Mutating a minibinder against a Hyphomonas acetyltransferase

The target is a GNAT family N-acetyltransferase from Hyphomonas sp.

Target sequence: MTATKIRPAGLDDLAALLELEESFPEVDRFDARTWRRLLAGKALTLVHETPRGIDAAAVLLFRAGSSTARLYSISVATSARGQGLGGRLLAACEEHARQRGSARMRLEVRSTNSSAHRLYEASGYRVIAALESYYPDGEAAHRMEKVLIASSDGAP

Starting binder: MELEELRRYFEVLKRYLDERFEGVEYNFDPEEEEYYARFLYDSKLIAISLRFEGGELVLREKIYPARN

Co-folded model of the target and the binder:
């Protein structure tokens, strides 16, 4: 029995995405209006679909004229953590970005979020900058980057 | 009348944003009767909306840091 898949989200996923928002502190949550607008725009949202519903989501942003994709948001429901789902969702994001011609992926993560850092480092990301006072509470972010498409001059 | 006036104000906002930022997405939300713009600045997602509330023009800005 095939139980799960990672796929692009649509407006029919709105209720499930709002439920997944409970994995964030209340002050950081997107409301229904914000999600509807993200789903209607140029952002790519990927979800992990199970028979019981959606238990993970990620948001990718792209800009015309840029070869850098941005992982803007990633979340895994508390009940689904510890099973490697974050890494699988991240890999799916990278493949979608590669298919769109992105040469690299960048993200920002709290400087103190050790589990996220371990995930990204294990996935081939490296810290390229620290951004002071990036979050409203004054915490710094680390900007991390992974090369998705090596240049032909830089091939192994 | 209010929607025509709202559209005119939004055209001014759109021109301002286009002169300063790249890749701004613009749309109209007919259920909220609200124009909005969304873009990245300084690695944060900026959402600006414009609507009439009680006869007054209201501009709102929300700033979202990355959530990774």
């Amino acid at each position: 029995m095939t139980a799960t898949k990672i796929r692009p989200a649509g407006l029919d996923d709105l209720a499930a995405l709002l439920e997944l928002e409970e994995s964030f502190p209340e002050v950081d949550r997107f409301d229904a209006r914000t999600w509807r607008r993200l789903l209607a725009g140029k952002a790519l949202t990927l979800v992990h679909e199970t028979p019981r519903g959606i238990d993970a989501a990620a948001v990718l942003l792209f800009r015309a004229g840029s070869s850098t994709a941005r992982l803007y948001s990633i979340s895994v429901a508390t009940s689904a953590r510890g099973q490697g789902l974050g890494g699988r969702l991240l890999a799916a994001c990278e493949e979608h970005a590669r298919q769109r011609g992105s040469a690299r992926m960048r993200l920002e993560v709290r400087s103190t979020n050790s589990s996220a850092h371990r995930l990204y480092e294990a996935s081939g990301y490296r810290v390229i900058a620290a951004l002071e006072s990036y979050y409203p509470d004054g915490e710094a972010a680390h900007r991390m980057e992974k090369v998705l498409i090596a240049s032909s001059d830089g091939a192994p | 009348m209010e929607l025509e006036e709202l559209r005119r104000y939004f055209e001014v906002l759109k021109r301002y944003l286009d002169e300063r930022f790249e890749g701004v997405e613009y749309n109209f939300d007919p259920e909220e009767e609200e124009y909005y713009a969304r873009f990245l600045y300084d690695s944060k997602l900026i959402a600006i909306s414009l609507r009439f509330e009680g006869g007054e023009l209201v501009l709102r800005e929300k700033i979202y840091p990355a959530r990774n």

All structures and effects described here come from computation, and none was measured in an experiment.

1. What does p.Glu25Ala + p.Lys44Arg do to the binder? Prediction: The mutant ranks lower than the starting sequence. Originally, Glu25 in the binder's first strand rests against target Gly41 and Lys42 and hydrogen-bonds to the Lys42 backbone, while Lys44 in the third strand grips target Tyr134. Alanine cannot make that side-chain bond, but the mutant has no reliable docking, so the cause stays uncertain.

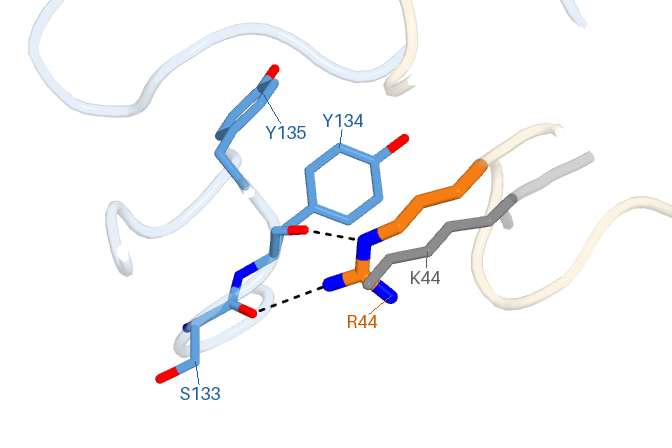
Position 44 with p.Lys44Arg near target Ser133, Tyr134 and Tyr135, with the old side chain gray, the new one orange and target residues blue. Throughout, dashed lines are the polar contacts of just the one model drawn; the discussion ignores those that don't recur across predictions.

2. How does p.Glu25Lys + p.Glu34Lys fare? Prediction: It is much less likely to bind, by the model, and finds no dependable placement. Binder Glu34, in the second strand, had formed salt bridges with target Arg33 and Arg37, and Glu25 lay beside target Lys42. Both mutations turn positive charge toward positive charge, so repulsion is plausible.

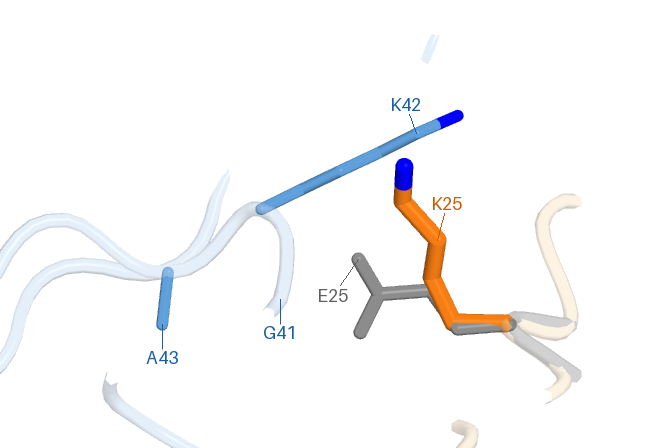
The p.Glu25Lys mutation beside target Gly41, Lys42 and Ala43, with the mutant laid onto the earlier pose.

3. What comes of p.Arg38Ile + p.Leu40Phe + p.Leu45Ile? Prediction: This is a better predicted binder and becomes the parent sequence. In the second strand, Ile38 lies against target Arg37, replacing an arginine that bonded to its backbone and touched target Leu38. Phe40 keeps target Leu61 and adds Ala43. One strand over, Ile45 extends its contact from target Tyr72 to Phe30, Leu38 and Leu61. Fuller coverage of this hydrophobic patch probably helps, though no single mutation can take the credit.

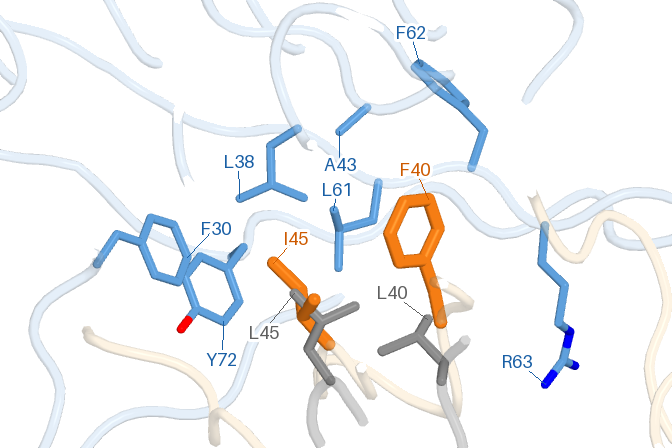
The p.Leu40Phe and p.Leu45Ile mutations among target Phe30, Leu38, Ala43, Leu61 and Tyr72.

4. What is the effect of p.Glu22Tyr? Prediction: The ranking is essentially unchanged, and the parent sequence stays. Binder Glu22, in a loop, only grazes target Arg63, Ala64 and Gly65, whereas tyrosine settles against Arg63. Elsewhere, salt bridges to target Arg33 and Arg37 give way to contacts from binder Asn27 and Tyr36, so gains and losses may cancel.

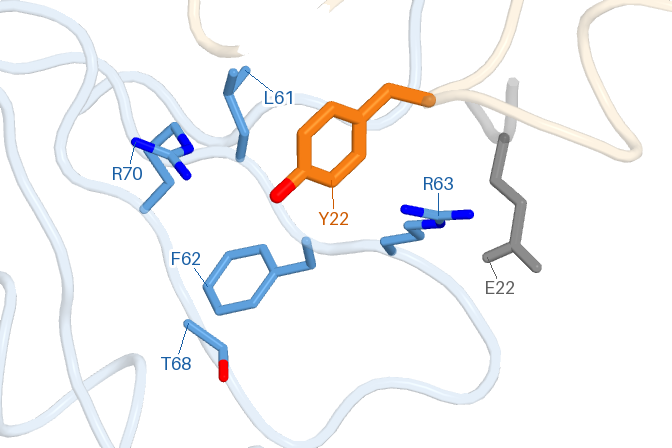
The p.Glu22Tyr mutation near target Leu61, Arg63 and Arg70, with the old binder laid onto the new pose.

5. Where does p.Glu25Lys + p.Asp42Trp + p.Asn68Tyr rank? Prediction: Far below the parent sequence, with no trustworthy arrangement of the complex. Lysine again faces target Lys42. Tryptophan cannot replace the salt bridges from the binder's loop residue Asp42 to target Arg70 and Arg143. Tyrosine may be too large to replace the terminal Asn68, which hydrogen-bonded to the backbone of target Leu71, Tyr72 and Glu108. Any of these could be responsible.

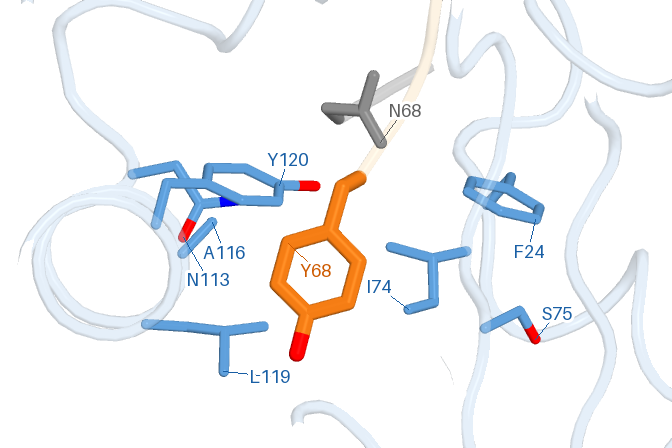
The p.Asn68Tyr mutation among target Phe24, Ile74, Ala116 and Tyr120.

6. What happens with p.Tyr64Arg? Prediction: It is expected to enhance affinity and is carried forward. In the binder's fourth strand, arginine preserves tyrosine's packing against target Phe30 and Thr34 and its hydrogen bond to Thr34, but gives up packing on Tyr72. These contacts alone do not explain the gain. A positive charge may suit nearby target Asp31, with which Arg64 pairs in later models.

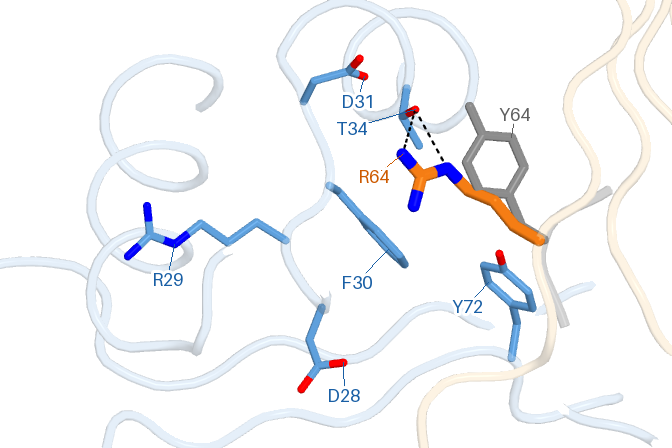
The p.Tyr64Arg mutation near target Phe30, Asp31, Thr34 and Tyr72.

7. How does p.Ser43Gly + p.Ile45Tyr compare? Prediction: The pair is computed to be favorable, giving a new parent sequence. In its loop, binder Gly43 drops serine's contacts with target Glu108 and Arg143 but keeps a backbone hydrogen bond to Tyr134. Tyr45 retains target Tyr72 and exchanges Leu61 for Thr34 and Leu38, while binder Asp42 regains a salt bridge to target Arg143. The ring may fill the patch better, or glycine may ease the turn.

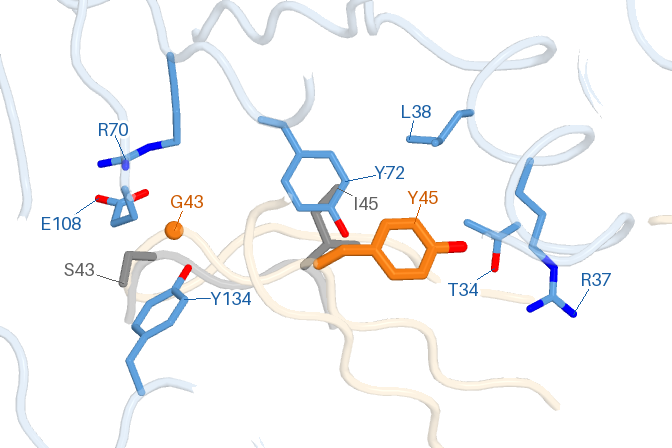
The p.Ser43Gly and p.Ile45Tyr mutations near target Thr34, Leu38, Tyr72, Glu108 and Tyr134.

8. What does p.Val12Ala + p.Asn27Glu bring? Prediction: A poorer predicted binder, which is set aside. Binder position 12, in the helix, has no lasting target contact either way. Glu27, in the first strand, creates a salt bridge to target Arg37 where asparagine had no steady partner, but binder Glu32 loses target Arg33. That trade may not pay, or the smaller alanine may loosen the binder's own fold.

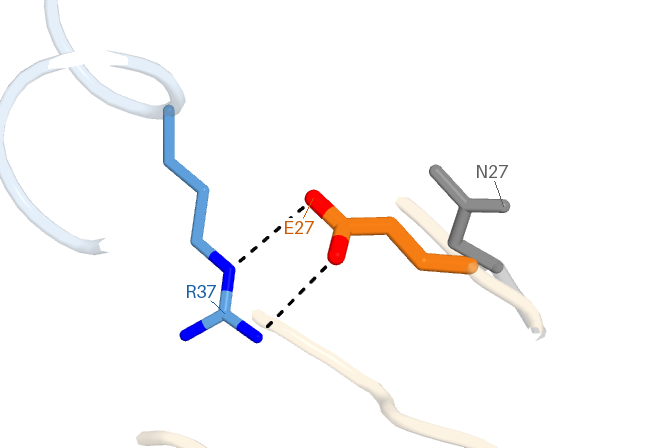
The p.Asn27Glu mutation beside target Arg37, with the old binder laid onto the new pose.

9. What follows from p.Ile38Trp? Prediction: It is computed to be strongly unfavorable. Tryptophan meets target Arg37 just as isoleucine does, but the salt bridges from binder Glu32 to target Arg33 and from binder Glu34 to target Arg37 disappear. So does a backbone bond from binder Arg67 to target Ser73. The bulky ring may disturb how the sheet sits.

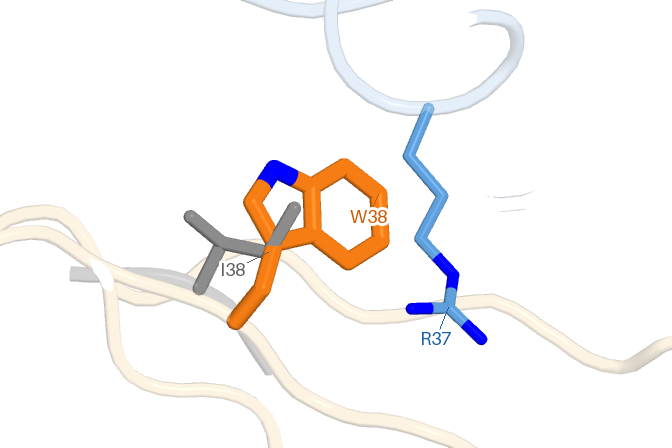
The p.Ile38Trp mutation beside target Arg37.

10. How is p.Glu25Gln + p.Tyr36Trp judged? Prediction: It is expected to reduce affinity sharply. Uncharged Gln25 merely brushes target Gly41 and loses glutamate's hold on Lys42. In the second strand, Trp36 keeps target Arg37 and also reaches Arg33. The lost Lys42 interaction is a reasonable suspect, although the larger ring could contribute.

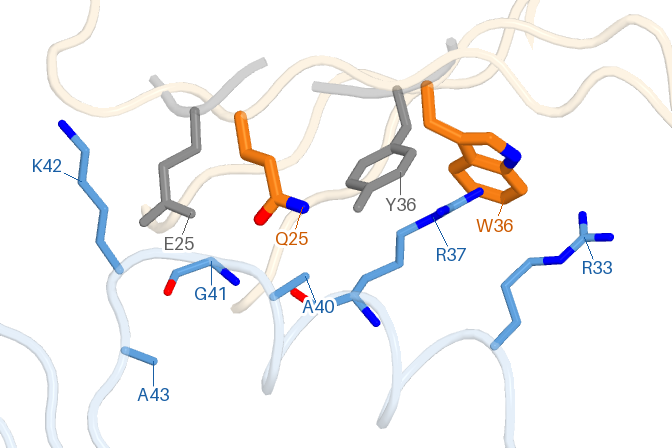
The p.Glu25Gln and p.Tyr36Trp mutations near target Arg33, Arg37, Gly41 and Lys42.

11. What about p.Glu34Ala + p.Arg67Lys? Prediction: The model finds this mutant far less likely to bind. Ala34 forfeits the salt bridges to target Arg33 and Arg37. In the binder's tail, Lys67 reproduces most of arginine's contacts, including the salt bridge to target Glu21, but lacks its side-chain hydrogen bond to Ser73. Position 34 shows the more obvious damage, though neither mutation is tested alone.

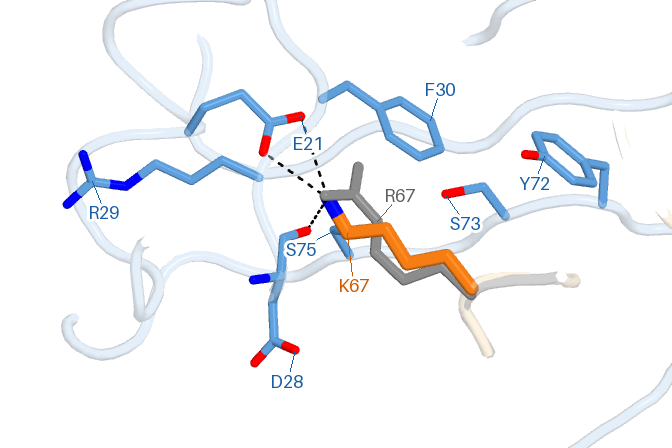
The p.Arg67Lys mutation among target Glu21, Asp28, Phe30 and Ser73.

12. How does p.Gly23Asp + p.Ile38Trp + p.Glu61Tyr perform? Prediction: It ranks much lower than the parent sequence. Asp23 gives a previously unengaged binder loop position a salt bridge to target Lys42, while position 61, in the fourth strand, still makes no steady contact. Trp38 lies on target Arg37, which again loses binder Glu34, and binder Arg64 loses its polar links to target Asp31 and Thr34. Given mutant 9, tryptophan could suffice to explain the drop.

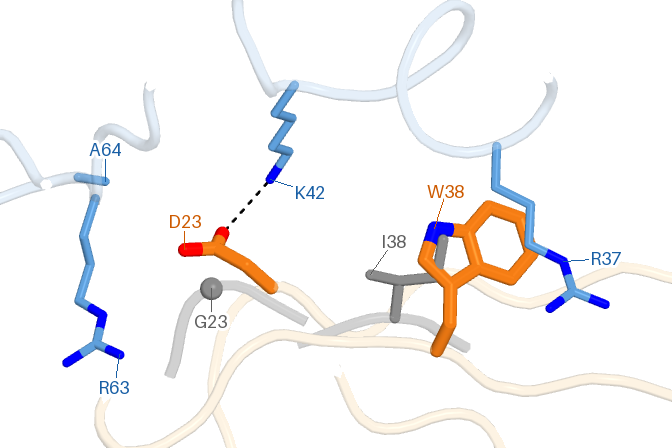
The p.Ile38Trp and p.Gly23Asp mutations near target Arg37, Lys42, Arg63 and Ala64.

13. What is the result of p.Arg51Glu + p.Arg64Phe + p.Pro65Glu? Prediction: A much poorer predicted binder. Glu51, in the third strand, removes a like charge near target Arg33 but gains no stable partner. Phe64 packs against target Phe30, Thr34 and Tyr72 without arginine's polar links to Arg29, Asp31 and Thr34. Glu65 keeps proline's contacts with target Tyr134, Tyr135 and Pro136. The missing polar links, or a more flexible tail, may be the cost.

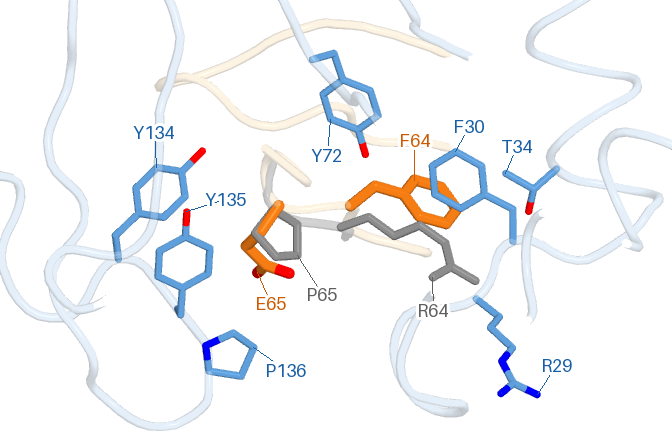
The p.Arg64Phe and p.Pro65Glu mutations near target Phe30, Thr34, Tyr72 and Tyr134 to Pro136.

14. Where does p.Phe40Met + p.Arg67His land? Prediction: A large reduction in affinity is expected. Met40 touches target Leu61 and Tyr72, as phenylalanine does. His67 keeps the backbone pairing with target Tyr72 and Ile74 but loses the Glu21 salt bridge, the side-chain bonds to Asp28 and Ser73, and the packing on Phe30. Shorter and mostly uncharged, histidine is the likelier cause.

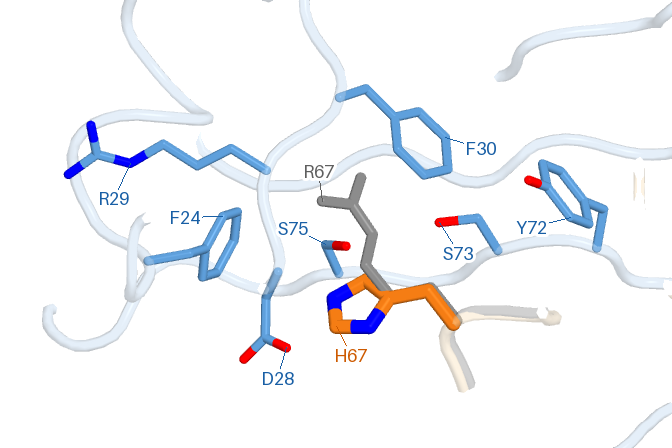
The p.Arg67His mutation among target Phe24, Asp28, Phe30 and Ser73.

15. What does p.Asn27Leu + p.Lys44Ile do? Prediction: The combination is computed to be highly unfavorable. Leu27 adds packing against target Arg37, which loses its salt bridge with binder Glu34. Ile44 still touches target Tyr134 but cannot donate lysine's hydrogen bond to its backbone. Binder Pro65 and Arg67 also lose backbone bonds, to target Tyr72 and Ser73. Hydrophobic contact appears not to compensate for these polar losses.

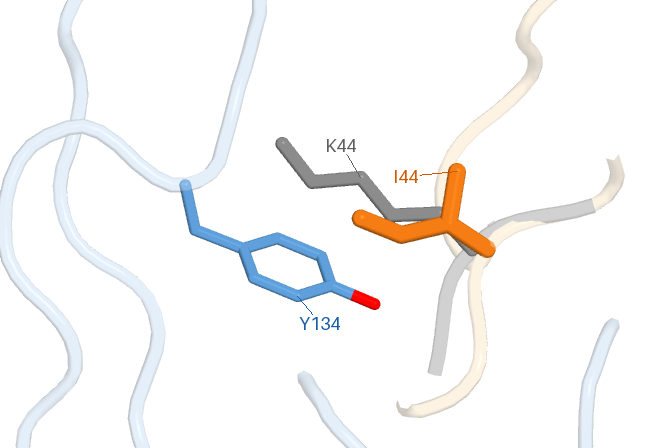
The p.Lys44Ile mutation beside target Tyr134.

16. How does p.Tyr36Arg + p.Ala66Gly + p.Asn68Asp turn out? Prediction: Binding is much less likely, by the model, and the placement is unreliable. Arginine puts a positive charge where binder Tyr36 lay against target Arg37. Glycine removes the methyl group that binder Ala66 rested on target Tyr72. Aspartate lacks the amide donor of binder Asn68, which bonded to the backbone of target Leu71, Ile74 and Glu108. Each is a plausible liability.

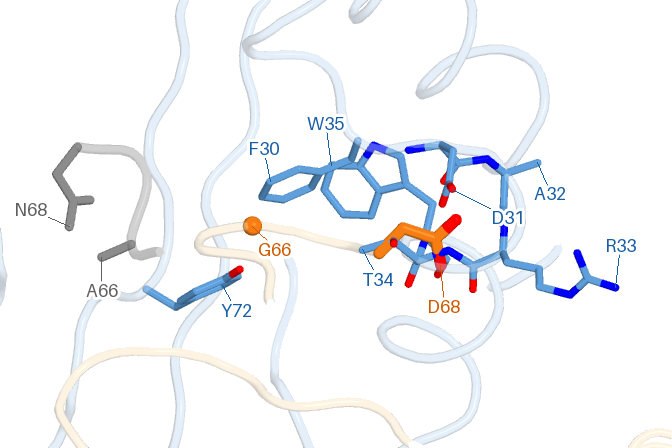
The p.Asn68Asp and p.Ala66Gly mutations with target Phe30 to Trp35 and Tyr72, with the mutant laid onto the earlier pose.

17. What does p.Gly23Asp do alone? Prediction: It ranks about level with the parent sequence and is not adopted. Where glycine had no steady contact, aspartate forms a salt bridge with target Arg63 and a hydrogen bond to the Ala64 backbone. As at binder position 22, new contacts here bring no clear benefit, perhaps because this edge is exposed to water.

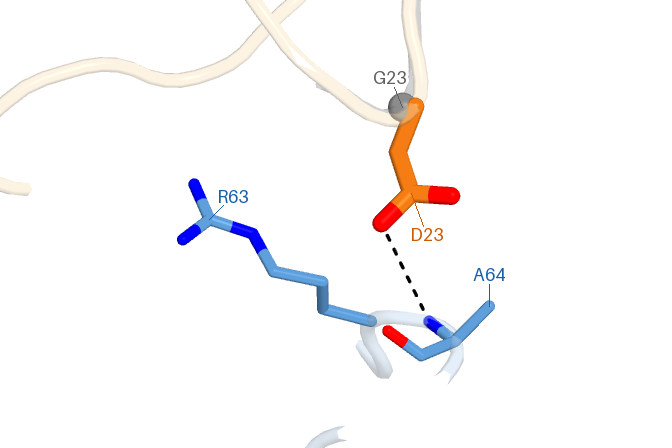
The p.Gly23Asp mutation beside target Arg63 and Ala64.

18. How does p.Glu25Tyr + p.Tyr36Thr fare? Prediction: It falls far down the ranking. Tyr25 touches target Gly41 but loses both the packing and the hydrogen bond with Lys42. The smaller Thr36 keeps contact with target Arg37 and adds a hydrogen bond to it. Every mutant replacing binder Glu25 ranks lower, which suggests that it matters, although each carries other mutations too.

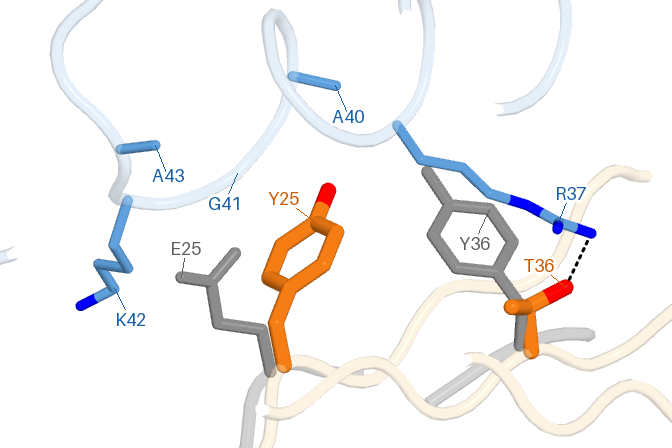
The p.Glu25Tyr and p.Tyr36Thr mutations near target Arg37, Gly41 and Lys42.

The best design overall is mutant 7, which differs from the start by p.Arg38Ile + p.Leu40Phe + p.Ser43Gly + p.Leu45Tyr + p.Tyr64Arg. It ranks far above the starting binder, and its interface is predicted with confidence.

Final binder: MELEELRRYFEVLKRYLDERFEGVEYNFDPEEEEYYAIFFYDGKYIAISLRFEGGELVLREKIRPARN

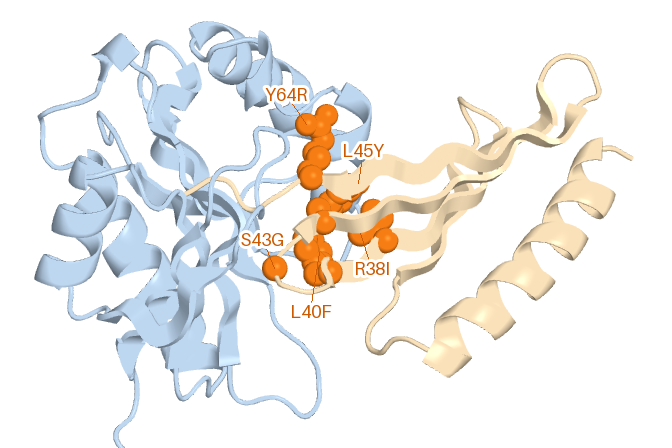
The final complex, with the target pale blue, the binder pale orange and side chains that differ from the start as orange spheres.

What does this target want from a binder? The predictions favor a sheet with acidic side chains facing the target's basic ones: Glu25 at target Lys42, Glu32 and Glu34 at target Arg33 and Arg37, and Asp42 at target Arg143. Binder Tyr36 and a compact Ile38 cover target Arg37, while aromatic Phe40 and Tyr45 fill the patch around target Leu38, Leu61 and Tyr72. Binder Gly43 and Lys44 hydrogen-bond to target Tyr134.

Toward the binder's C terminus, the models favor long, positive side chains: Arg64 for target Asp31 and Thr34, and Arg67 for target Glu21, Asp28 and Ser73. Binder Pro65 and Ala66 fit against target tyrosines, and Asn68 offers a small amide to the target's backbone.

The predictions argue most directly against tryptophan at binder position 38. With less certainty, since these mutations come in combinations, they also disfavor removing the acids at 25 and 34, replacing Lys44, and altering residues 64 to 68. Extra contacts from binder positions 22 and 23 earn no clear predicted gain.